Engineer: The binder, an 89-residue minibinder, lies over a largely helical face of its target, a winged helix-turn-helix transcriptional regulator. That face mixes greasy side chains with charged ones.
Target sequence: MDTMQKLSQERVEFAANMFKLLGHPLRLRIVELLDLQGEMTVTEIQTAVEEPQSTVSIYLNRMKTVGLLTSRREGNQSFYTLAEPKLRTLLDCLRGCPLDE
Starting binder sequence: DDDDEEEELSEESRKILKRYMKRFRKSFLKLLKEEDLGDELADELLEAALELFRTFVIRGLLRNRNVKPSAKSFARLADYIIDVVKSLR

Predicted structure:
């Protein structure tokens, strides 16, 4: 296997962290909303998933810390968006491939 | 929240979940062996991928969606997931 196709320890660890974070119903739903809508404020996300703001904020910050999301501030609002380009590819694979025969 | 949508599944759906997890595990492990990873790295990635796959399958089962992938679909999904991992950084 050449070096472009080898799975380094760092790449495996990043992928495993990404999968573990997405392996949770609420966090996965948040990521799917961002995939559909592009950019959302914390309030918009909270309203869509109908969960406490504290829970949503904790999950958004965890996903931001590992690099799955990014945010920007505008006034007193924080806007979140997907940061990892391959996250969208992963979601498409999971939604489109195996479930509708 | 880590609490367990699996508890909400019917007994029939739990049996389906077990079958799908077993098939996905087999397909993904086969591809990981082709990647010449050490056993610990392969196990780490496999278990993480299983957690993600489990979450998707349970959601499909709870939504009463037709969650019935074929054996070829498990291998294809595993292959796509490996491709995503290879494309990271």
């Amino acid at each position: 296997m050449d070096t472009m196709q080898k799975l380094s320890q760092e790449r495996v660890e990043f992928a495993a962290n990404m999968f573990k974070l997405l392996g949770h119903p609420l966090r996965l739903r948040i990521v799917e909303l961002l995939d559909l809508q592009g950019e959302m404020t914390v309030t918009e996300i909270q309203t869509a998933v109908e969960e406490p703001q504290s829970t949503v904020s904790i999950y958004l910050n965890r996903m931001k810390t590992v690099g799955l999301l990014t945010s920007r501030r505008e006034g007193n609002q924080s806007f979140y968006t997907l940061a990892e380009p391959k996250l969208r590819t992963l979601l498409d694979c999971l939604r489109g491939c195996p479930l509708d025969e | 929240d880590d609490d367990d949508e699996e508890e909400e599944l019917s007994e029939e759906s739990r049996k389906i979940l077990k079958r799908y997890m077993k098939r996905f595990r087999k397909s993904f492990l086969k591809l990981l062996k082709e990647e010449d990873l050490g056993d610990e790295l392969a196990d780490e990635l496999l278990e993480a991928a299983l957690e993600l796959f489990r979450t998707f399958v349970i959601r499909g089962l709870l939504r009463n969606r037709n969650v019935k992938p074929s054996a070829k679909s498990f291998a294809r999904l595993a292959d796509y997931i490996i491709d995503v991992v290879k494309s990271l950084r």
What holds the two together at the start?

Analyst: Mainly binder helices 3 and 4. From helix 3, Leu45, Ala48, Ala49 and Leu52 gather around target Phe19, Phe56 reaches target Leu28 and Leu94, and Arg59 forms a salt bridge with target Glu32. From helix 4, Ile81 and Val85 also meet target Phe19. Near the chain end, the backbones of Lys86 and Leu88 hydrogen-bond to target Arg11. All of this, structures and outcomes alike, is computed, not measured. Each variant is compared with the baseline, meaning the best design so far.

Engineer: Would Asp1→Ala + Glu44→Arg + Ser73→Ile be a gain or a loss for binding to the target?

Analyst: A predicted loss, so the baseline stays. On helix 3, Glu44 touches target Ala16 with the like charge of target Glu13 nearby; Arg44 makes a salt bridge with Glu13 instead. On helix 4, Ser73 touches target Pro98, and Ile73 adds target Leu99. Residue 1, in a loop, touches nothing either way. These local changes look favorable and don't explain the result. The modelled binder also shifts, though, and Leu52 loses target Leu90 and Leu94, which may be the cost.

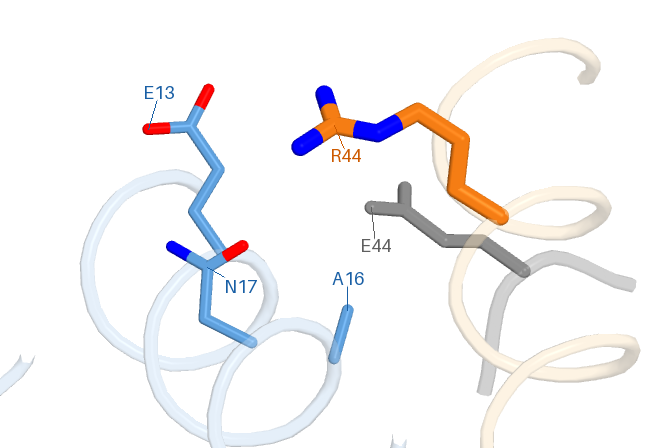
Glu44→Arg near target Glu13, Ala16 and Asn17, with the old side chain gray, the new one orange and the target's residues blue. In every panel, a dashed line is a polar contact in that particular model; the description keeps to bonds found in a majority of the models.

Engineer: Assume Leu37→Phe + Lys86→Met were introduced. Is binding to the target predicted to drop?

Analyst: Yes, predicted to drop by a wide margin, and the baseline is unchanged. Leu37, in the loop before helix 3, touches target Leu7 and Val12; Phe37 keeps only Val12. Lys86, at the end of helix 4, touches Leu7 and hydrogen-bonds to target Arg11 through its backbone, while Met86 has no lasting contact. The shared loss of Leu7 probably matters, but the two substitutions can't be separated.

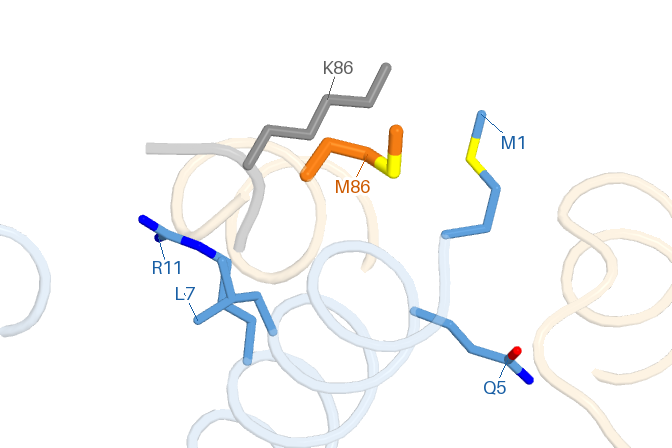
Lys86→Met, with target Met1, Gln5, Leu7 and Arg11.

Engineer: Ala48→Pro + Phe56→Lys: good idea or bad idea for binding?

Analyst: Bad idea; binding is predicted to drop, and the baseline holds. Both residues are on helix 3. Pro48 keeps Ala48's contacts with target Ala16, Phe19 and Lys20. Phe56 lies on target Leu28 and Leu94; Lys56 keeps Leu94, adding a side-chain hydrogen bond to its backbone, but loses Leu28. A likely factor is that lysine lacks the broad greasy face of phenylalanine.

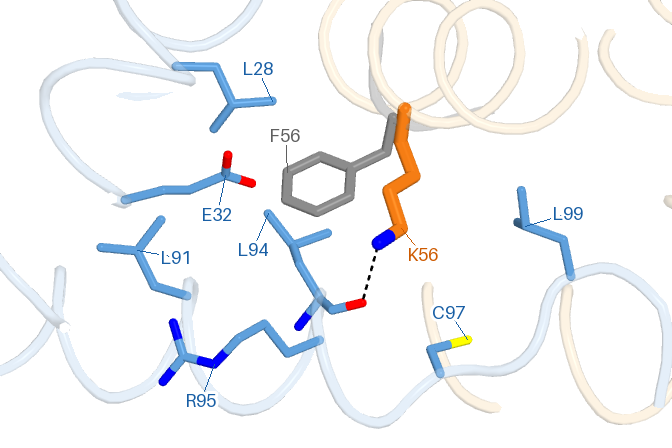
Phe56→Lys, with target Leu28, Glu32, Leu91, Leu94, Arg95, Cys97 and Leu99.

Engineer: If Ile81→Phe + Val84→Ile went into the binder, would the complex with the target be more or less stable?

Analyst: More stable, by prediction, and both substitutions enter the baseline. On helix 4, Ile81 touches only target Phe19, whereas Phe81 also reaches target Leu90 and Leu94. Ile84 keeps Val84's contacts with target Thr89 and Leu90. The larger aromatic at 81 plausibly fills more of this greasy surface, though the pair was changed together.

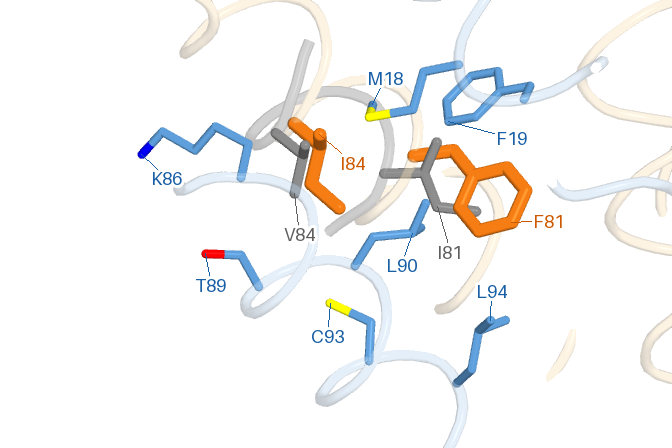
Val84→Ile and Ile81→Phe, with target Met18, Phe19, Lys86, Thr89, Leu90, Cys93 and Leu94.

Engineer: What happens to binding of the target when the binder carries Phe81→Ile + Lys86→Thr?

Analyst: Binding probably deteriorates, and badly; the baseline keeps Phe81 and Lys86. Ile81 falls back to target Phe19 alone. Thr86 touches nothing steadily, so the contact with target Leu7 and the backbone hydrogen bond to target Arg11 both go. The pose shifts too, and a new salt bridge from Glu44 to target Lys20 doesn't rescue the prediction. Shorter side chains at both positions may simply reach less of the target.

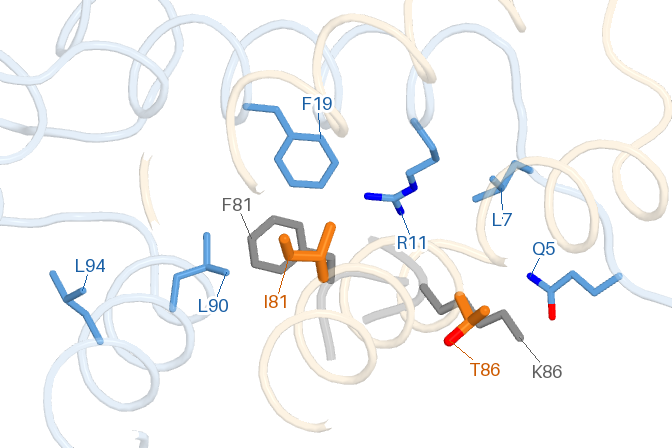
Phe81→Ile and Lys86→Thr, with target Gln5, Leu7, Arg11, Phe19, Leu90 and Leu94.

Engineer: Would Arg59→Gly + Val85→Ala be a gain or a loss for binding to the target?

Analyst: A loss, in the model's view, and the baseline is kept. Arg59, on helix 3, has a salt bridge with target Glu32; Gly59 has no side chain to make one. On helix 4, Val85 touches target Leu7, Ala15 and Phe19, while Ala85 only grazes Leu7, Arg11 and Ala15. The missing charge pair is a reasonable suspect, but the thinner contact at 85 could contribute.

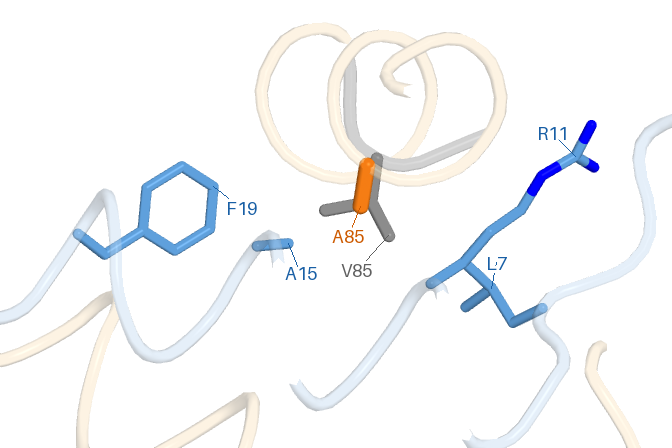
Val85→Ala, with target Leu7, Arg11, Ala15 and Phe19.

Engineer: Assume Glu35→Ile + Leu77→Ile were introduced. Is binding to the target predicted to drop?

Analyst: Yes, it's predicted to drop, and the baseline stays. Glu35, in the loop before helix 3, rests on target Leu7; Ile35 only brushes target Gln5. Leu77, on helix 4, touches target Cys93, and Ile77 touches nothing steadily. Leu37 and Lys86 let go of Leu7 as well. Weaker cover over Leu7 and Cys93 is the likely reason.

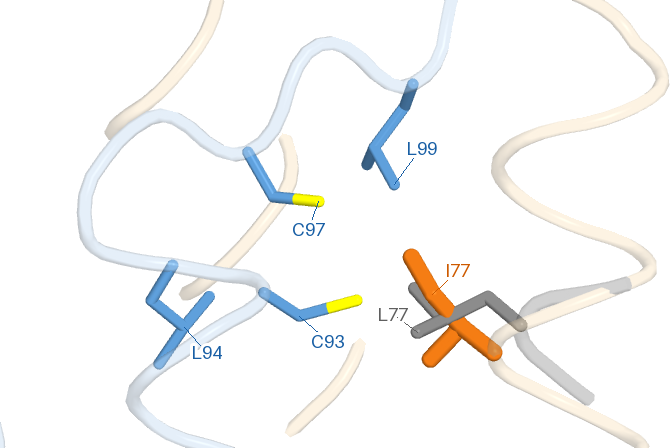
Leu77→Ile, with target Cys93, Leu94, Cys97 and Leu99.

Engineer: Glu35→Asp + Ala49→Val + Phe56→Leu: good idea or bad idea for binding?

Analyst: Bad idea; affinity is predicted to fall, and the baseline is unchanged. Asp35 still touches target Leu7, and Val49, on helix 3, still touches target Phe19. Phe56 now spans target Leu94, Cys97 and Leu99, but Leu56 keeps only Leu94. The smaller, non-aromatic side chain probably covers less, although Leu45, Ala48 and Leu52 each lose a contact too.

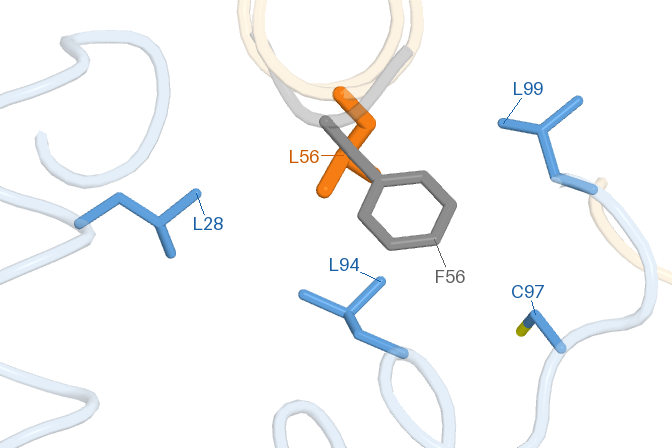
Phe56→Leu, with target Leu28, Leu94, Cys97 and Leu99.

Engineer: If Leu45→Ile + Thr55→Leu went into the binder, would the complex with the target be more or less stable?

Analyst: Much less stable, by prediction, so neither is carried forward. Both are on helix 3. Ile45 keeps target Val12, Ala16 and Phe19 but loses Ala15. Thr55 touches target Gly23, His24 and Pro25, and its side chain hydrogen-bonds to the backbone of Gly23. Leu55 keeps those neighbors and adds target Leu28, but its greasy side chain can't hydrogen-bond, a likely part of the cost.

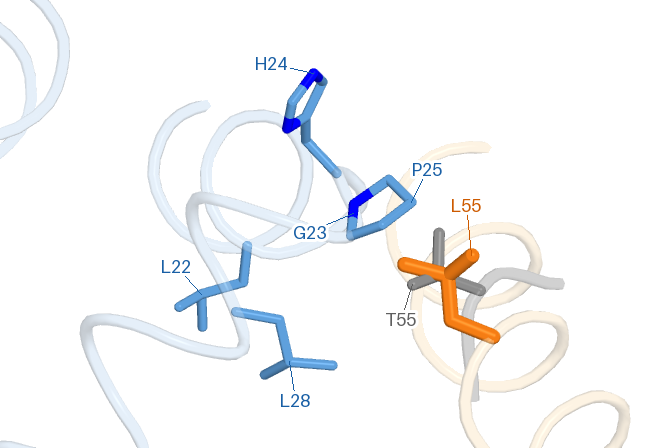
Thr55→Leu, with target Leu22, Gly23, His24, Pro25 and Leu28.

Engineer: What happens to binding of the target when the binder carries Leu45→Ile + Leu52→Tyr + Arg76→Glu?

Analyst: Binding probably deteriorates, by a large margin, and the baseline stands. In it, Leu45 touches target Val12, Ala15, Ala16 and Phe19; Leu52, also on helix 3, touches target Phe19, Leu22, Gly23 and Leu90; and Arg76, on helix 4, grazes target Pro98. The variant's placement is too uncertain to read any new contacts. Tyrosine's extra size and polarity may suit Leu52's greasy site poorly, but that is only a guess.

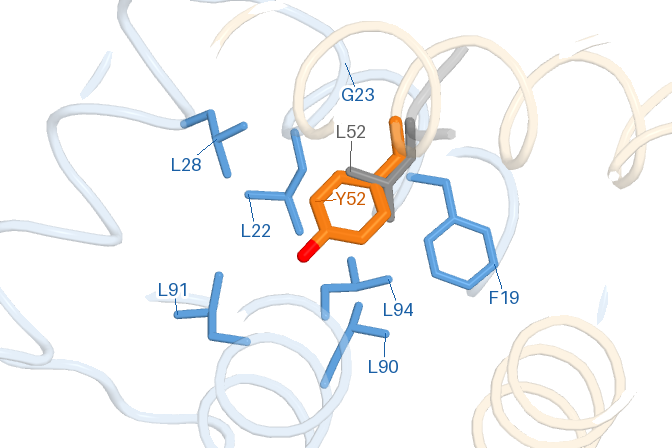
Leu52→Tyr, with target Phe19, Leu22, Gly23, Leu28, Leu90, Leu91 and Leu94.

Engineer: Would Glu44→Tyr + Ala48→Arg + Phe74→Met be a gain or a loss for binding to the target?

Analyst: A large predicted loss; the baseline is unchanged. On helix 3, Tyr44 still touches target Ala16, as Glu44 does. Arg48 keeps target Ala16 and Lys20 but loses Phe19. On helix 4, Phe74 touches target Leu99, while Met74 makes no steady contact. One plausible problem is that Arg48 puts a positive charge beside the like charge of Lys20.

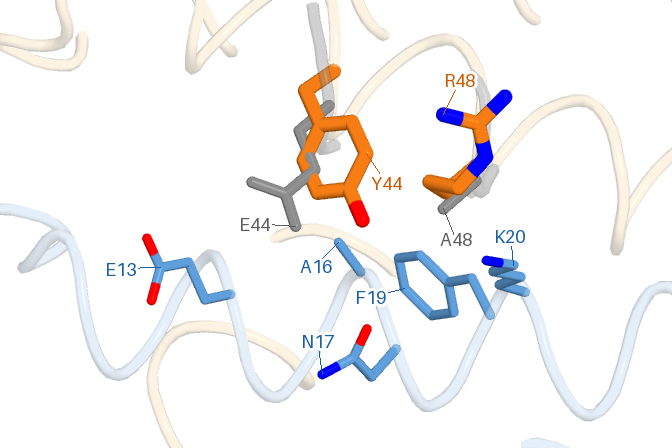
Ala48→Arg and Glu44→Tyr, with target Glu13, Ala16, Asn17, Phe19 and Lys20.

Engineer: Assume Leu37→Ile + Glu44→Arg were introduced. Is binding to the target predicted to drop?

Analyst: Yes, predicted to drop sharply, and the baseline keeps Leu37 and Glu44. Ile37 holds target Val12 but loses Leu7, as Phe37 does. Arg44 trades its touch on target Ala16 for a salt bridge with target Glu13. Elsewhere, Thr55 loses its packing against target Gly23 and His24. The lost grip on Leu7 probably contributes, and the new charge pair doesn't make up for the losses.

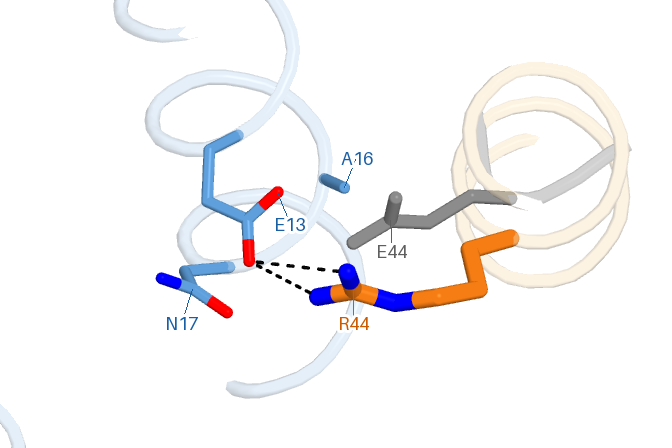
Glu44→Arg, with target Glu13, Ala16 and Asn17.

Engineer: Arg59→Asn + Leu77→Tyr + Phe81→Trp: good idea or bad idea for binding?

Analyst: Bad idea; binding is expected to drop, and the baseline stays. Asn59 touches target Pro25 but gives up the salt bridge with target Glu32. On helix 4, Tyr77 keeps target Cys93, adds Leu94 and hydrogen-bonds to the backbone of both. Trp81 keeps target Phe19 and Leu94 but swaps Leu90 for Cys93. With contacts gained at 77, the lost charge pair at 59 is a likelier culprit.

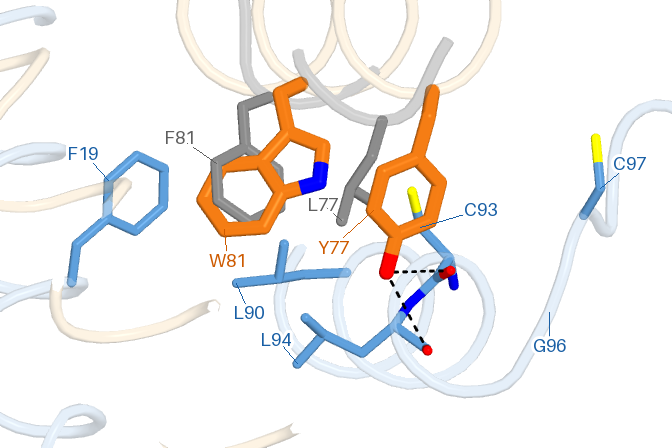
Leu77→Tyr and Phe81→Trp, with target Phe19, Leu90, Cys93, Leu94, Gly96 and Cys97.

Engineer: If Ala48→Gly + Arg59→Met + Leu88→Val went into the binder, would the complex with the target be more or less stable?

Analyst: Less stable, by prediction, and the baseline is kept. Gly48 only grazes target Ala16, Phe19 and Lys20. Met59 touches target Pro25 and Leu28 but, being uncharged, can't pair with target Glu32, which probably hurts. In the closing loop, Val88 keeps its backbone hydrogen bond to target Arg11 but loses Leu88's contacts with target Ala15, Met18 and Glu84. A new salt bridge from Glu47 to target Lys20 doesn't offset this.

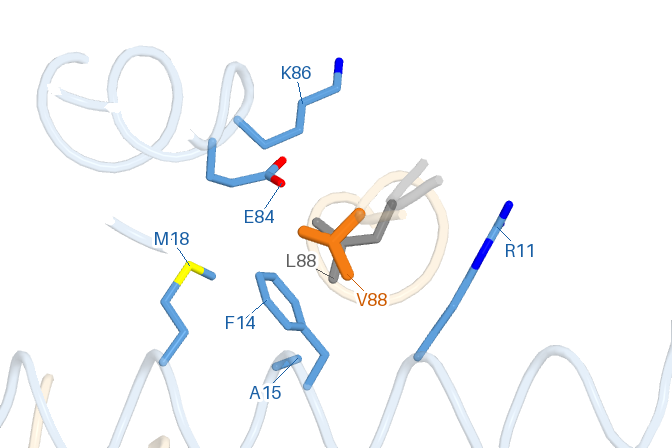
Leu88→Val, with target Arg11, Phe14, Ala15, Met18, Glu84 and Lys86.

Engineer: What happens to binding of the target when the binder carries Leu52→Val + Phe56→Leu + Phe74→Trp?

Analyst: Binding probably deteriorates, and by a lot; the baseline holds. Val52 keeps target Phe19 and Leu22 but loses Gly23 and Leu90. Leu56 keeps target Leu94 and gains Leu28, yet loses Cys97 and Leu99. Trp74 loses target Leu99 and finds no steady replacement. Smaller side chains at 52 and 56 likely leave greasy surface uncovered.

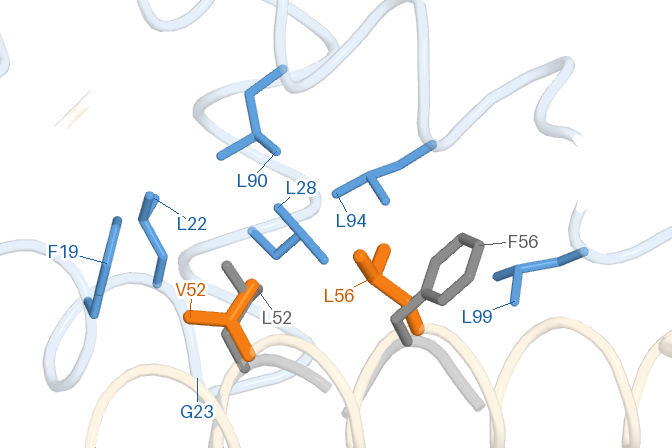
Leu52→Val and Phe56→Leu, with target Phe19, Leu22, Gly23, Leu28, Leu90, Leu94 and Leu99.

Engineer: Would Ala48→Ser + Leu52→Phe be a gain or a loss for binding to the target?

Analyst: A loss, and a large one by prediction, so the baseline remains. Ser48 touches the same target residues as Ala48. Phe52 loses target Gly23 but adds Leu28 and Leu94 to Phe19, Leu22 and Leu90. More contact at 52 therefore doesn't bring a better prediction. Leu45 loses target Ala15 and Ala16, perhaps because the bulkier ring crowds the helix out of place.

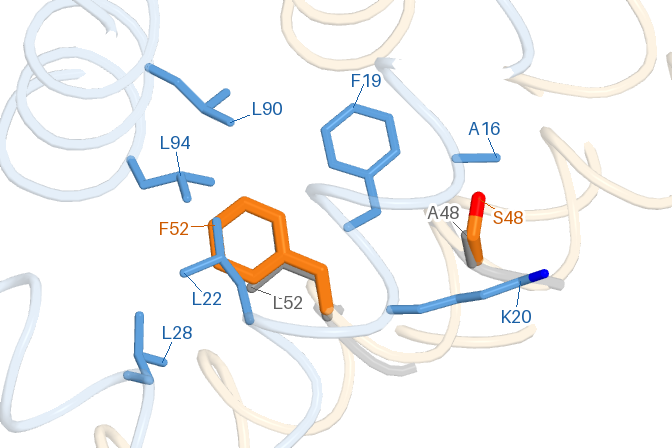
Leu52→Phe and Ala48→Ser, with target Ala16, Phe19, Lys20, Leu22, Leu28, Leu90 and Leu94.

Engineer: Assume Ala48→Gly + Tyr80→Gln + Val85→Ala were introduced. Is binding to the target predicted to drop?

Analyst: No, it's predicted to rise, and all three join Phe81 and Ile84 in the baseline. Gly48 merely grazes target Ala16, Phe19 and Lys20. Gln80, on helix 4, still touches target Cys93. Ala85 gives up target Phe19 and only skims Leu7, Arg11 and Ala15. Contacts thin out overall, so they don't explain the gain. Gly48 and Ala85 each appear in an earlier losing variant, so their effect seems to depend on their companions.

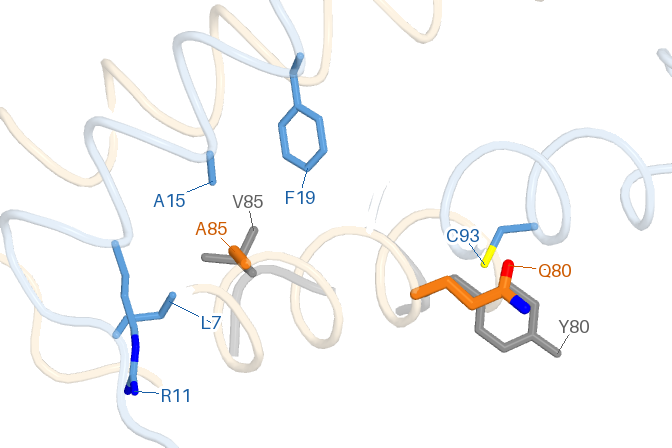
Val85→Ala and Tyr80→Gln, with target Leu7, Arg11, Ala15, Phe19 and Cys93.

Engineer: Glu51→Ser + Lys68→Arg: good idea or bad idea for binding?

Analyst: Neither, really; binding is predicted to hold about steady, and the baseline isn't replaced. Glu51, on helix 3, grazes target Lys20 and Gly23, while the side chain of Ser51 hydrogen-bonds to the backbone of Gly23. Residue 68, in a loop, touches nothing either way. Ala49 loses target Phe19 as Leu52 gains Leu28, so small gains and losses may cancel.

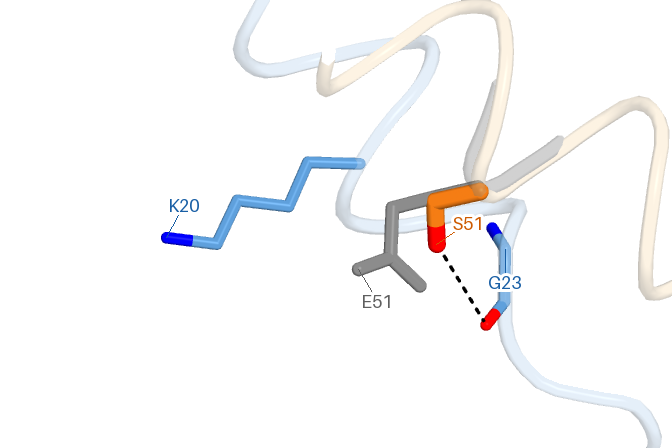
Glu51→Ser, with target Lys20 and Gly23.

Engineer: If Glu51→Ser + Arg65→Lys + Pro69→Leu went into the binder, would the complex with the target be more or less stable?

Analyst: About equally stable, by prediction, so the baseline stays. Ser51 makes the same hydrogen bond to Gly23. Residue 65, in a loop, has no steady contact before or after. Pro69, also in a loop, grazes target Leu99, and Leu69 sits on it more firmly. Against that, Ala49 loses target Phe19 and Leu77 loses Leu94, which may balance the gain.

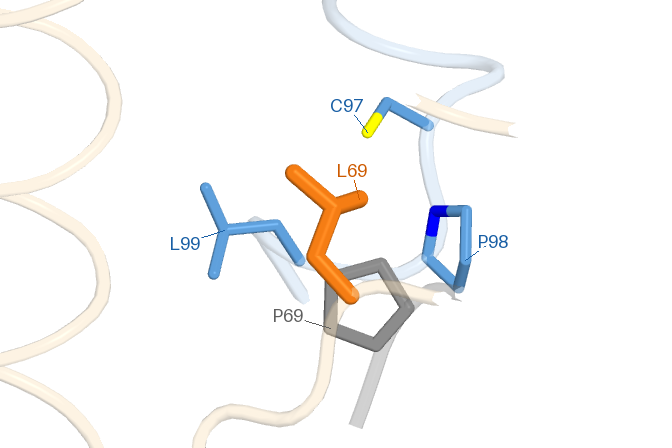
Pro69→Leu, with target Cys97, Pro98 and Leu99.

Engineer: Which design comes out best overall?

Analyst: The current baseline, which carries Ala48→Gly + Tyr80→Gln + Ile81→Phe + Val84→Ile + Val85→Ala. It is predicted to bind far better than the starting design.
Final binder sequence: DDDDEEEELSEESRKILKRYMKRFRKSFLKLLKEEDLGDELADELLEGALELFRTFVIRGLLRNRNVKPSAKSFARLADQFIDIAKSLR

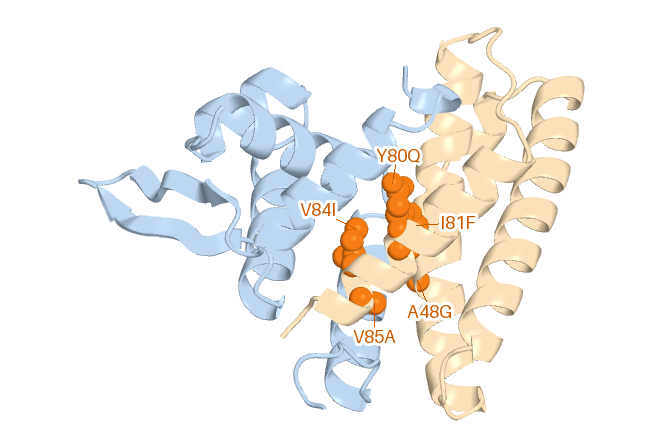
The whole final complex, with the target pale blue, the binder pale orange and the side chains that differ from the start shown as orange spheres.

Engineer: So what does this target want from a binder?

Analyst: The predictions favor a greasy core on helices 3 and 4, packed around target Phe19, Leu90 and Leu94. Leucine looks best at 45 and 52: isoleucine at 45, and valine, phenylalanine or tyrosine at 52, all sit in variants predicted to be far worse. Phenylalanine is favored at 56 over lysine or leucine, and at 81 over isoleucine or tryptophan.

Around that core, the predictions favor arginine at 59 to pair with target Glu32, threonine at 55 to hydrogen-bond near Gly23, and Leu37 and Lys86 to cover Leu7. Position 48 seems to want something small: proline, arginine and serine appear only in losing variants, and glycine in one loss and one gain. Position 51 looks tolerant.

What to avoid is resizing the core, dropping the charge at 59, or counting on a new salt bridge alone, since Arg44 gains one with Glu13 in two losing variants. Every variant combines substitutions, so these remain leanings about positions, not proven individual effects.